User: The target is Stage 0 sporulation protein A homolog from Clostridia, possibly one domain of it, and the starting design is a 69-residue minibinder.
Target sequence: MSGKKKVLVVDDQYGIRTLLTLALEKHDIKEAVNGQQAIELAKSWEPHLIIIDMKMPILNGLDTISSLKEMKLKSKILLMTAYEDDLEYDKTYIAGLISKPFDLDKLILLVDDILLKNPNT
Starting design: MSLKEKLIKAIKQFLPDPEDYEFVESMSEQSQKTLLRFIVNNPDELRKRGLSDEIIAKLKKEAKKILKQ

Structure prediction before any mutation:
């Protein structure tokens, strides 16, 4: 009943998107390769969770998150970063943050934890 | 060849683009095992990404051998 959620994976690297899709296959997954695609899918598909890479071409993760925030979408945000970027984030809007390279088992547990905390499931 | 090297080699057969290899190589051995298990348990996803049933069967056979160590 409450098992499958909608998860949007946003990363410009094919391999990383593929690996995340495989690891999270128990959910309904859609992929975006840049921030613009992510915004379009977030609007039309309304994912429960958006996993978004900080460093992307065209529209980076922070700009994408800012756009998503202005749209007032209910989606939770999990931000992926290379850790050495040392960027400032709006931590009140982001449900979680994970550093690359990451422990895949930890990622799966974090995703499940974020999705379980949705009071309107 | 070490267990980690066997895991990386098996996972790379799934990834056609060398640009993705650095990420796989940087993963912990436990994460590499977890990923290889997901690969062998999700043949439909592999087909969606263009792998033939022959390649999928070979990857599954190799992965089972590596994961039983």
The structures and the binding outcomes here all come from computation, not from experiments. The first swap is Leu15Glu, in the loop before the binder's second helix. How does it fare?

Advisor: It is predicted to impair binding, so the starting design stays the current lead. The binder's Leu15 makes only light contact with the target's Gly15 and Leu19. With Glu15 the model finds no placement it trusts, so there are no new contacts to read. A likely reason is that a charged side chain suits the greasy surface of the target's Leu19 poorly.

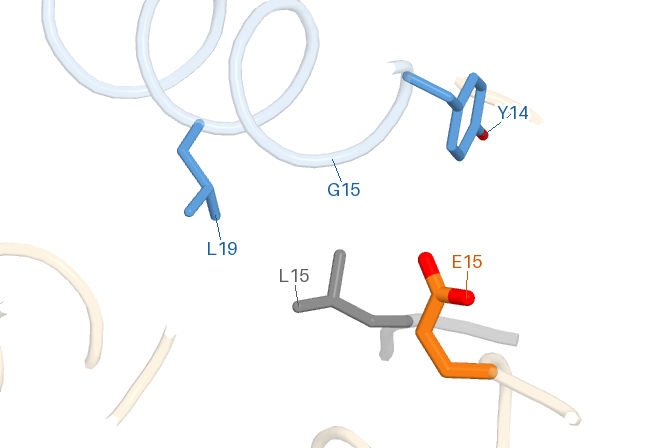
Leu15Glu on the binder, with the old side chain in gray, the new one in orange and the target's Tyr14, Gly15 and Leu19 in blue. Throughout, dashed lines are the polar contacts of just the one model drawn; the text goes by what most predictions agree on, which may be fewer bonds.

User: What about Ser31Tyr, in the third helix?

Advisor: This design is less likely to bind, by the model. In the current lead, the side chain of the binder's Ser31 hydrogen-bonds to the backbone of the target's Leu104. Tyr31 has no confidently modelled position, so the fate of that bond is unclear. Tyrosine is far larger than serine, and lack of room is a plausible cause.

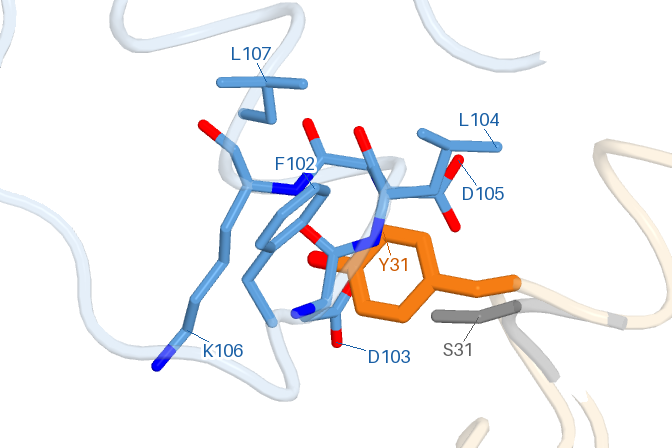
Ser31Tyr on the binder, beside the target's Phe102, Asp103, Leu104 and Asp105.

User: Further along the same helix, Phe38Leu?

Advisor: That swap is favored by the calculation, and the design becomes the current lead. The binder's Phe38 packs against the target's Ala23 and Ile108. Leu38 keeps Ala23 but trades Ile108 for Leu22, staying greasy in a smaller form. Elsewhere, the binder's Arg49 gains a hydrogen bond to the target's Thr21. The smaller side chain may simply fit this greasy patch better.

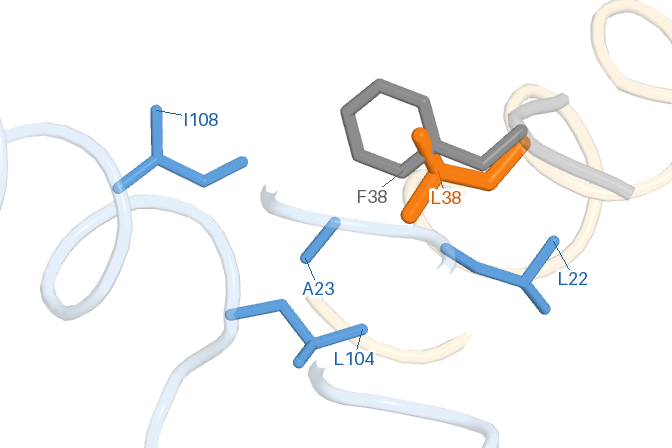
Phe38Leu on the binder, with the target's Leu22, Ala23, Leu104 and Ile108.

User: Now Ser26Asn, in the second helix.

Advisor: The model expects essentially no change, so the current lead stays. Serine and asparagine both rest on the target's Pro101, and neither gains a hydrogen bond there. Around them, the binder's Ser31 picks up contact with the target's Asp103, while Arg49 loses its hydrogen bond to Thr18. Both residues are small to medium and polar, which may be why the position hardly notices.

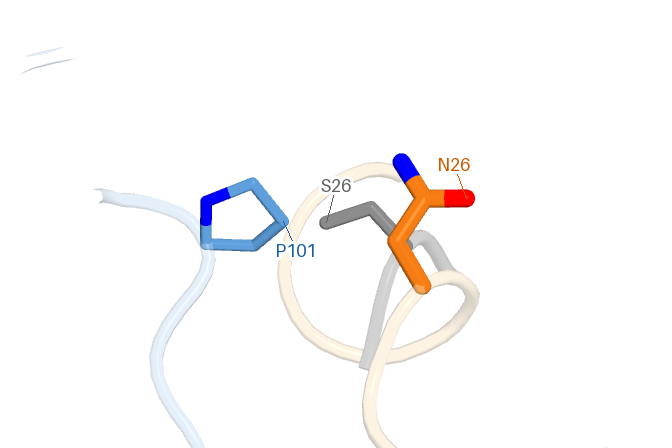
Ser26Asn on the binder, next to the target's Pro101.

User: Position 31 again, this time with Ser31Asn?

Advisor: It is expected to hurt. In the current lead, the side chain of Ser31 hydrogen-bonds to the target's Asp103 and to the backbone of Leu104. Asn31 bonds to the backbones of Phe102 and Leu104 and packs on Leu104, but gives up Asp103. Other binder contacts go too: Phe14 with Thr18, Phe23 with Phe102, and Met27 with Leu104. Asparagine, like tyrosine, is bigger than serine, so a limit on size could explain both results.

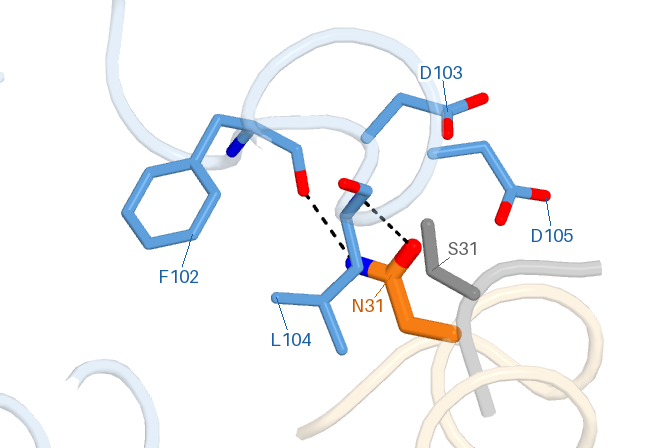
Ser31Asn on the binder, facing the target's Phe102, Asp103, Leu104 and Asp105.

User: And Leu38Tyr, on the current lead?

Advisor: The calculation disfavors it strongly. Leu38 packs on the target's Leu22 and Ala23, whereas Tyr38 cannot be placed with confidence. Tyrosine brings back the bulk of a ring and adds a polar hydroxyl, and either could be unwelcome in this greasy patch.

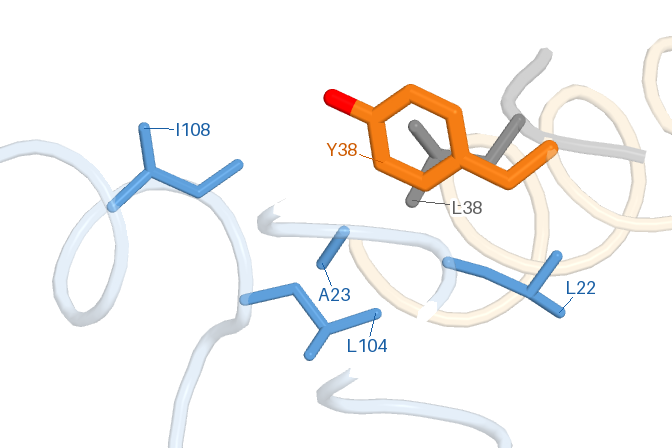
Leu38Tyr on the binder, with the target's Leu22, Ala23, Leu104 and Ile108.

User: Next is Met27Arg, in the loop between the second and third helices.

Advisor: Binding is predicted to be much impaired. The binder's Met27 lies against the target's Leu104, one greasy side chain on another. Arg27 gets no reliable pose, so its new surroundings are unknown. The likely problem is a positive charge where a greasy side chain had been.

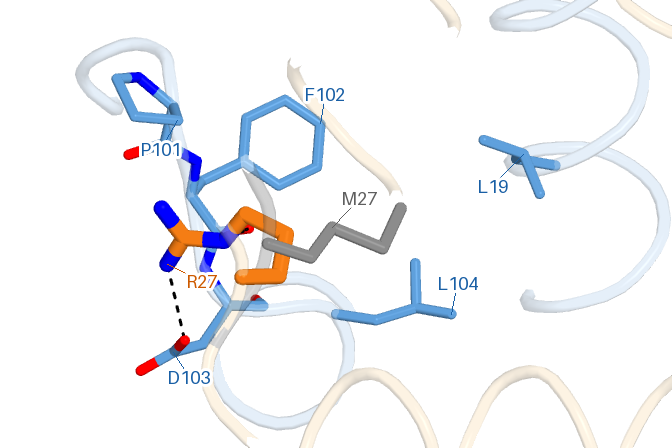
Met27Arg on the binder, near the target's Leu19, Pro101, Phe102, Asp103 and Leu104.

User: Then a double swap, Phe14Tyr/Leu35Met, in the first and third helices.

Advisor: The pair is less likely to bind, by the model, though the two swaps can't be judged separately. Phe14 packs on the target's Thr18, and Tyr14 holds no lasting contact with the target. Leu35 packs on the target's Leu19 and Leu104, and Met35 keeps only Leu19. Nearby, the binder's Met27 also leaves Leu104 for Leu19, and Asp20 stops packing on Gly15. Weaker greasy packing around Leu104 may contribute.

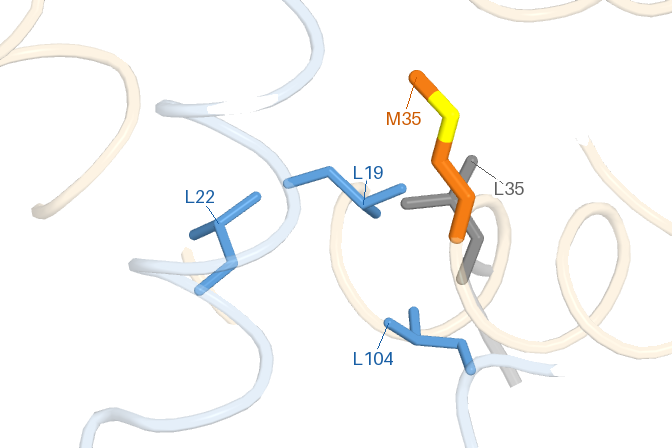
Leu35Met, one of the two swaps, with the target's Leu19, Leu22 and Leu104.

User: Another pair: Asp20Thr/Glu45Thr, in the second and fourth helices.

Advisor: Together they are predicted to improve binding, and this design becomes the current lead. Asp20 packs on the target's Gly15 and its side chain bonds to that residue's backbone. Thr20 loses the bond but adds packing on Leu19. Glu45 packs on the target's Thr21 and Leu22 with the like charge of Glu31 close by; Thr45 keeps both contacts without the charge. Removing negative charge may help, but this design doesn't show which swap matters more.

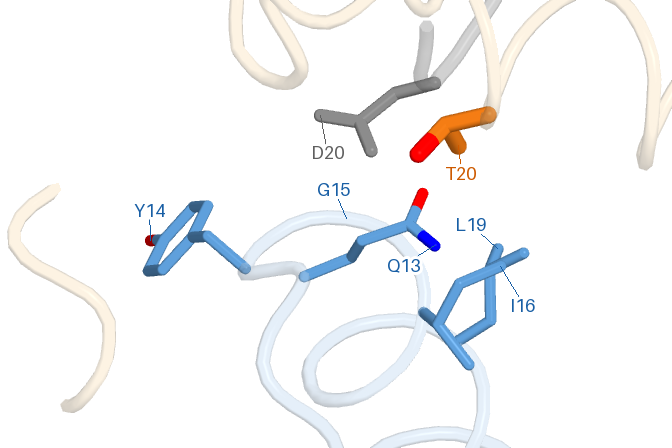
Asp20Thr, one of the two swaps, beside the target's Gln13, Tyr14, Gly15, Ile16 and Leu19.

User: How about Phe23Arg, in the second helix?

Advisor: It is disfavored by the calculation. The binder's Phe23 touches the target's Ile16, Leu19, Lys100, Pro101 and Phe102. Arg23 keeps all of these except Leu19, and its positive charge now sits close to that of Lys100. That repulsion, along with the lost greasy contact, probably counts against it.

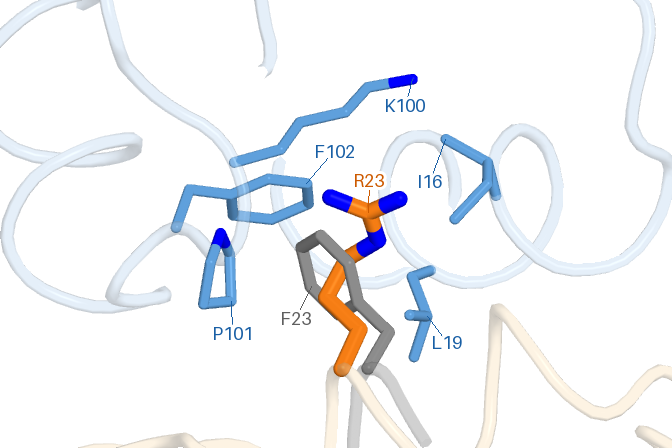
Phe23Arg on the binder, among the target's Ile16, Leu19, Lys100, Pro101 and Phe102.

User: Leu35Glu, back in the third helix?

Advisor: This one is predicted to impair binding. Glu35 still packs on the same target residues as Leu35, Leu19 and Leu104, so the contact list alone doesn't explain the drop. A charge pressed against two leucines is a reasonable suspect. Some neighboring binder contacts also disappear: Phe23 with Lys100, Val24 with Leu19, and Thr34 with Asp105.

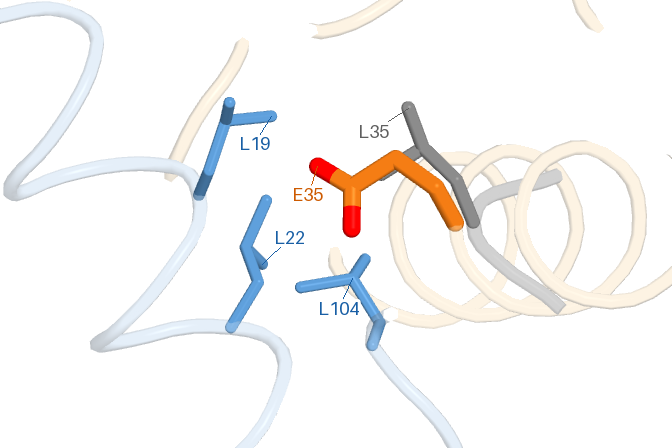
Leu35Glu on the binder, with the target's Leu19, Leu22 and Leu104.

User: Val24Phe, in the second helix?

Advisor: The model expects it to hurt. The binder's Val24 packs on the target's Leu19, but Phe24 keeps no steady contact with the target at all. Phenylalanine is just as greasy, so its extra size is the likelier difficulty. New contacts from Phe14, Leu15 and Ser31 evidently don't make up for it in the calculation.

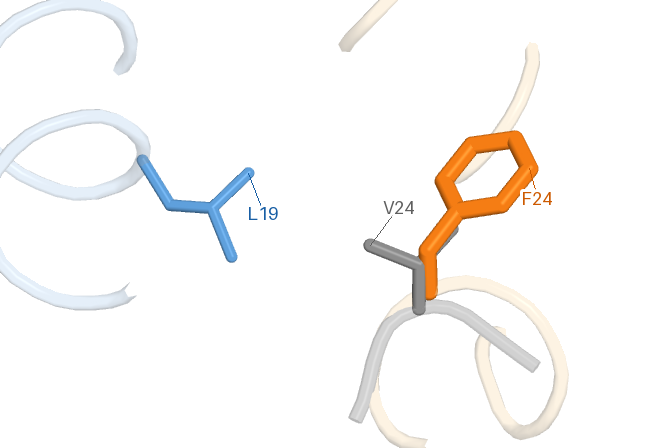
Val24Phe on the binder, near the target's Leu19.

User: Now Glu19Ala/Thr34Tyr, in the second and third helices.

Advisor: The predicted binding is about the same, so the lead is unchanged. Glu19 packs on and hydrogen-bonds to the target's Gln13, while Ala19 only grazes it. Thr34 packs on and bonds to the target's Asp105; Tyr34 drops that for packing on Ile108. The greasy gain may offset the polar losses, but the pair hides what each swap does alone.

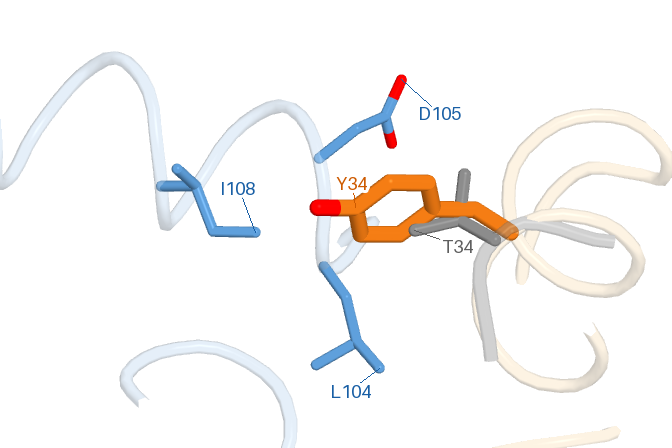
Thr34Tyr, one of the two swaps, with the target's Leu104, Asp105 and Ile108.

User: Gln30Ser, at the start of the third helix?

Advisor: No real change is expected. Gln30 has only a marginal contact with the target's Asp105, and Ser30 forms a hydrogen bond to it. Meanwhile the binder's Thr34 stops packing on that same aspartate, so the gain and the loss may roughly cancel.

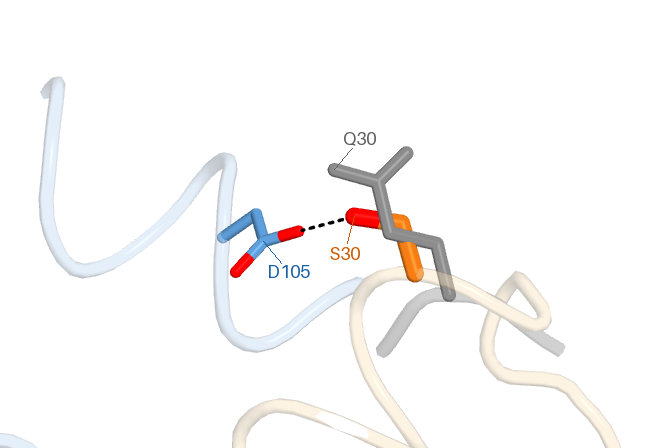
Gln30Ser on the binder, beside the target's Asp105.

User: What of Ser26Ala/Met27Trp, neighbors at the end of the second helix and in the loop after it?

Advisor: By the model, this design is on a par with the current lead. Ala26 loses the packing that Ser26 has on the target's Pro101. Trp27 keeps Met27's contact with Leu104, adds Leu19, and its side chain bonds to the backbone of Phe102. The large aromatic ring seems to be accommodated, though any benefit could be masked by the swap next door.

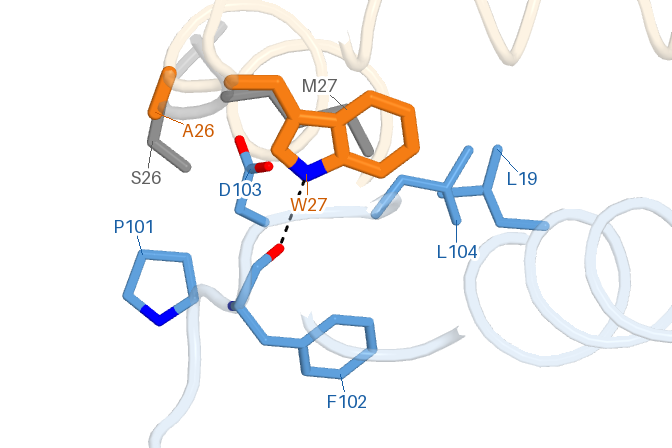
Ser26Ala/Met27Trp on the binder, with the target's Leu19, Pro101, Phe102, Asp103 and Leu104.

User: Position 23 once more, with Phe23Val?

Advisor: It is expected to help, and it becomes the current lead. Val23 still packs on the target's Ile16, Leu19, Pro101 and Phe102, giving up only Lys100. The binder's Glu19 now forms a salt bridge with that lysine, and the side chain of Thr20 bonds to the backbone of Ile16. A smaller greasy residue may leave room for these, although Ser31 loses its bond to the backbone of Leu104.

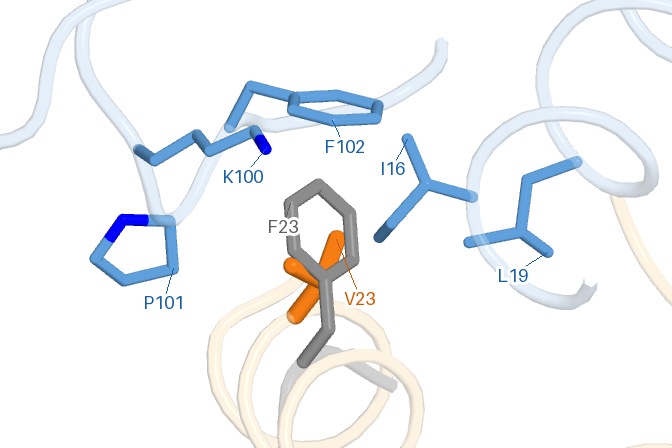
Phe23Val on the binder, among the target's Ile16, Leu19, Lys100, Pro101 and Phe102.

User: And Thr20Asp, which restores the starting residue at position 20?

Advisor: The calculation disfavors it. Thr20 packs on the target's Gly15 and Leu19 and bonds to the backbone of Ile16; Asp20 keeps only Gly15. The binder's Asp17 also loses its bond to the backbone of Gly15, and Glu19 its salt bridge with Lys100. A charged side chain probably suits Leu19 less well. This swap tests position 20 alone, so it supports threonine there, at least with Val23 and Thr45 in place.

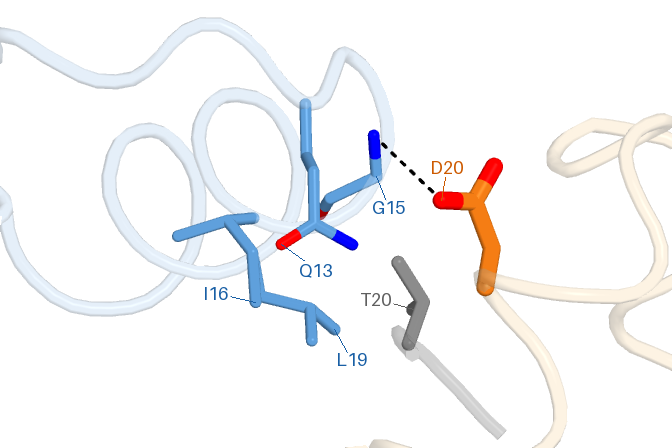
Thr20Asp on the binder, beside the target's Gln13, Gly15, Ile16 and Leu19.

User: Which design leads overall, and what does this target want from a binder?

Advisor: The best is the one carrying Phe38Leu, Asp20Thr, Glu45Thr and Phe23Val, and it is predicted to bind far better than the start.
Final design: MSLKEKLIKAIKQFLPDPETYEVVESMSEQSQKTLLRLIVNNPDTLRKRGLSDEIIAKLKKEAKKILKQ

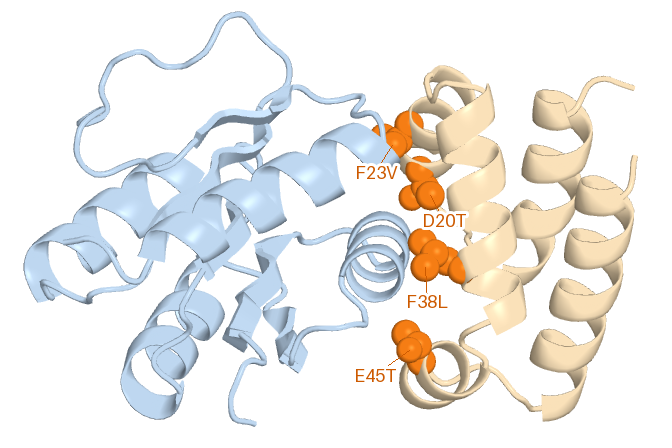
The whole modelled complex, with the target in pale blue, the binder in pale orange and the changed side chains as orange spheres.

The predictions favor a greasy core built from the binder's positions 15, 23, 24, 27, 35 and 38, set against target residues such as Leu19, Leu22, Phe102 and Leu104. Charge is disfavored at every one of these positions where it was tried: 15, 23, 27 and 35. Size matters by position. Valine is preferred to phenylalanine at 23 and 24, and leucine to phenylalanine or tyrosine at 38, yet tryptophan seems tolerated at 27, with the caveat that it came with another swap.

Around that core, position 31 favors a small, polar serine that can reach Asp103 and its neighbors. Position 20 favors threonine over aspartate. Threonine at 45 avoids a like charge near the target's Glu31, but its own share of the gain is unproven. Arg49, never varied, is modelled in a salt bridge with Glu31 and a hydrogen bond to Thr18, so it looks worth keeping.

Positions 26 and 30 appear forgiving, and 19 and 34 may be, though those two were only changed together. The main things to avoid are charge in the greasy core and extra bulk at 24, 31 and 38.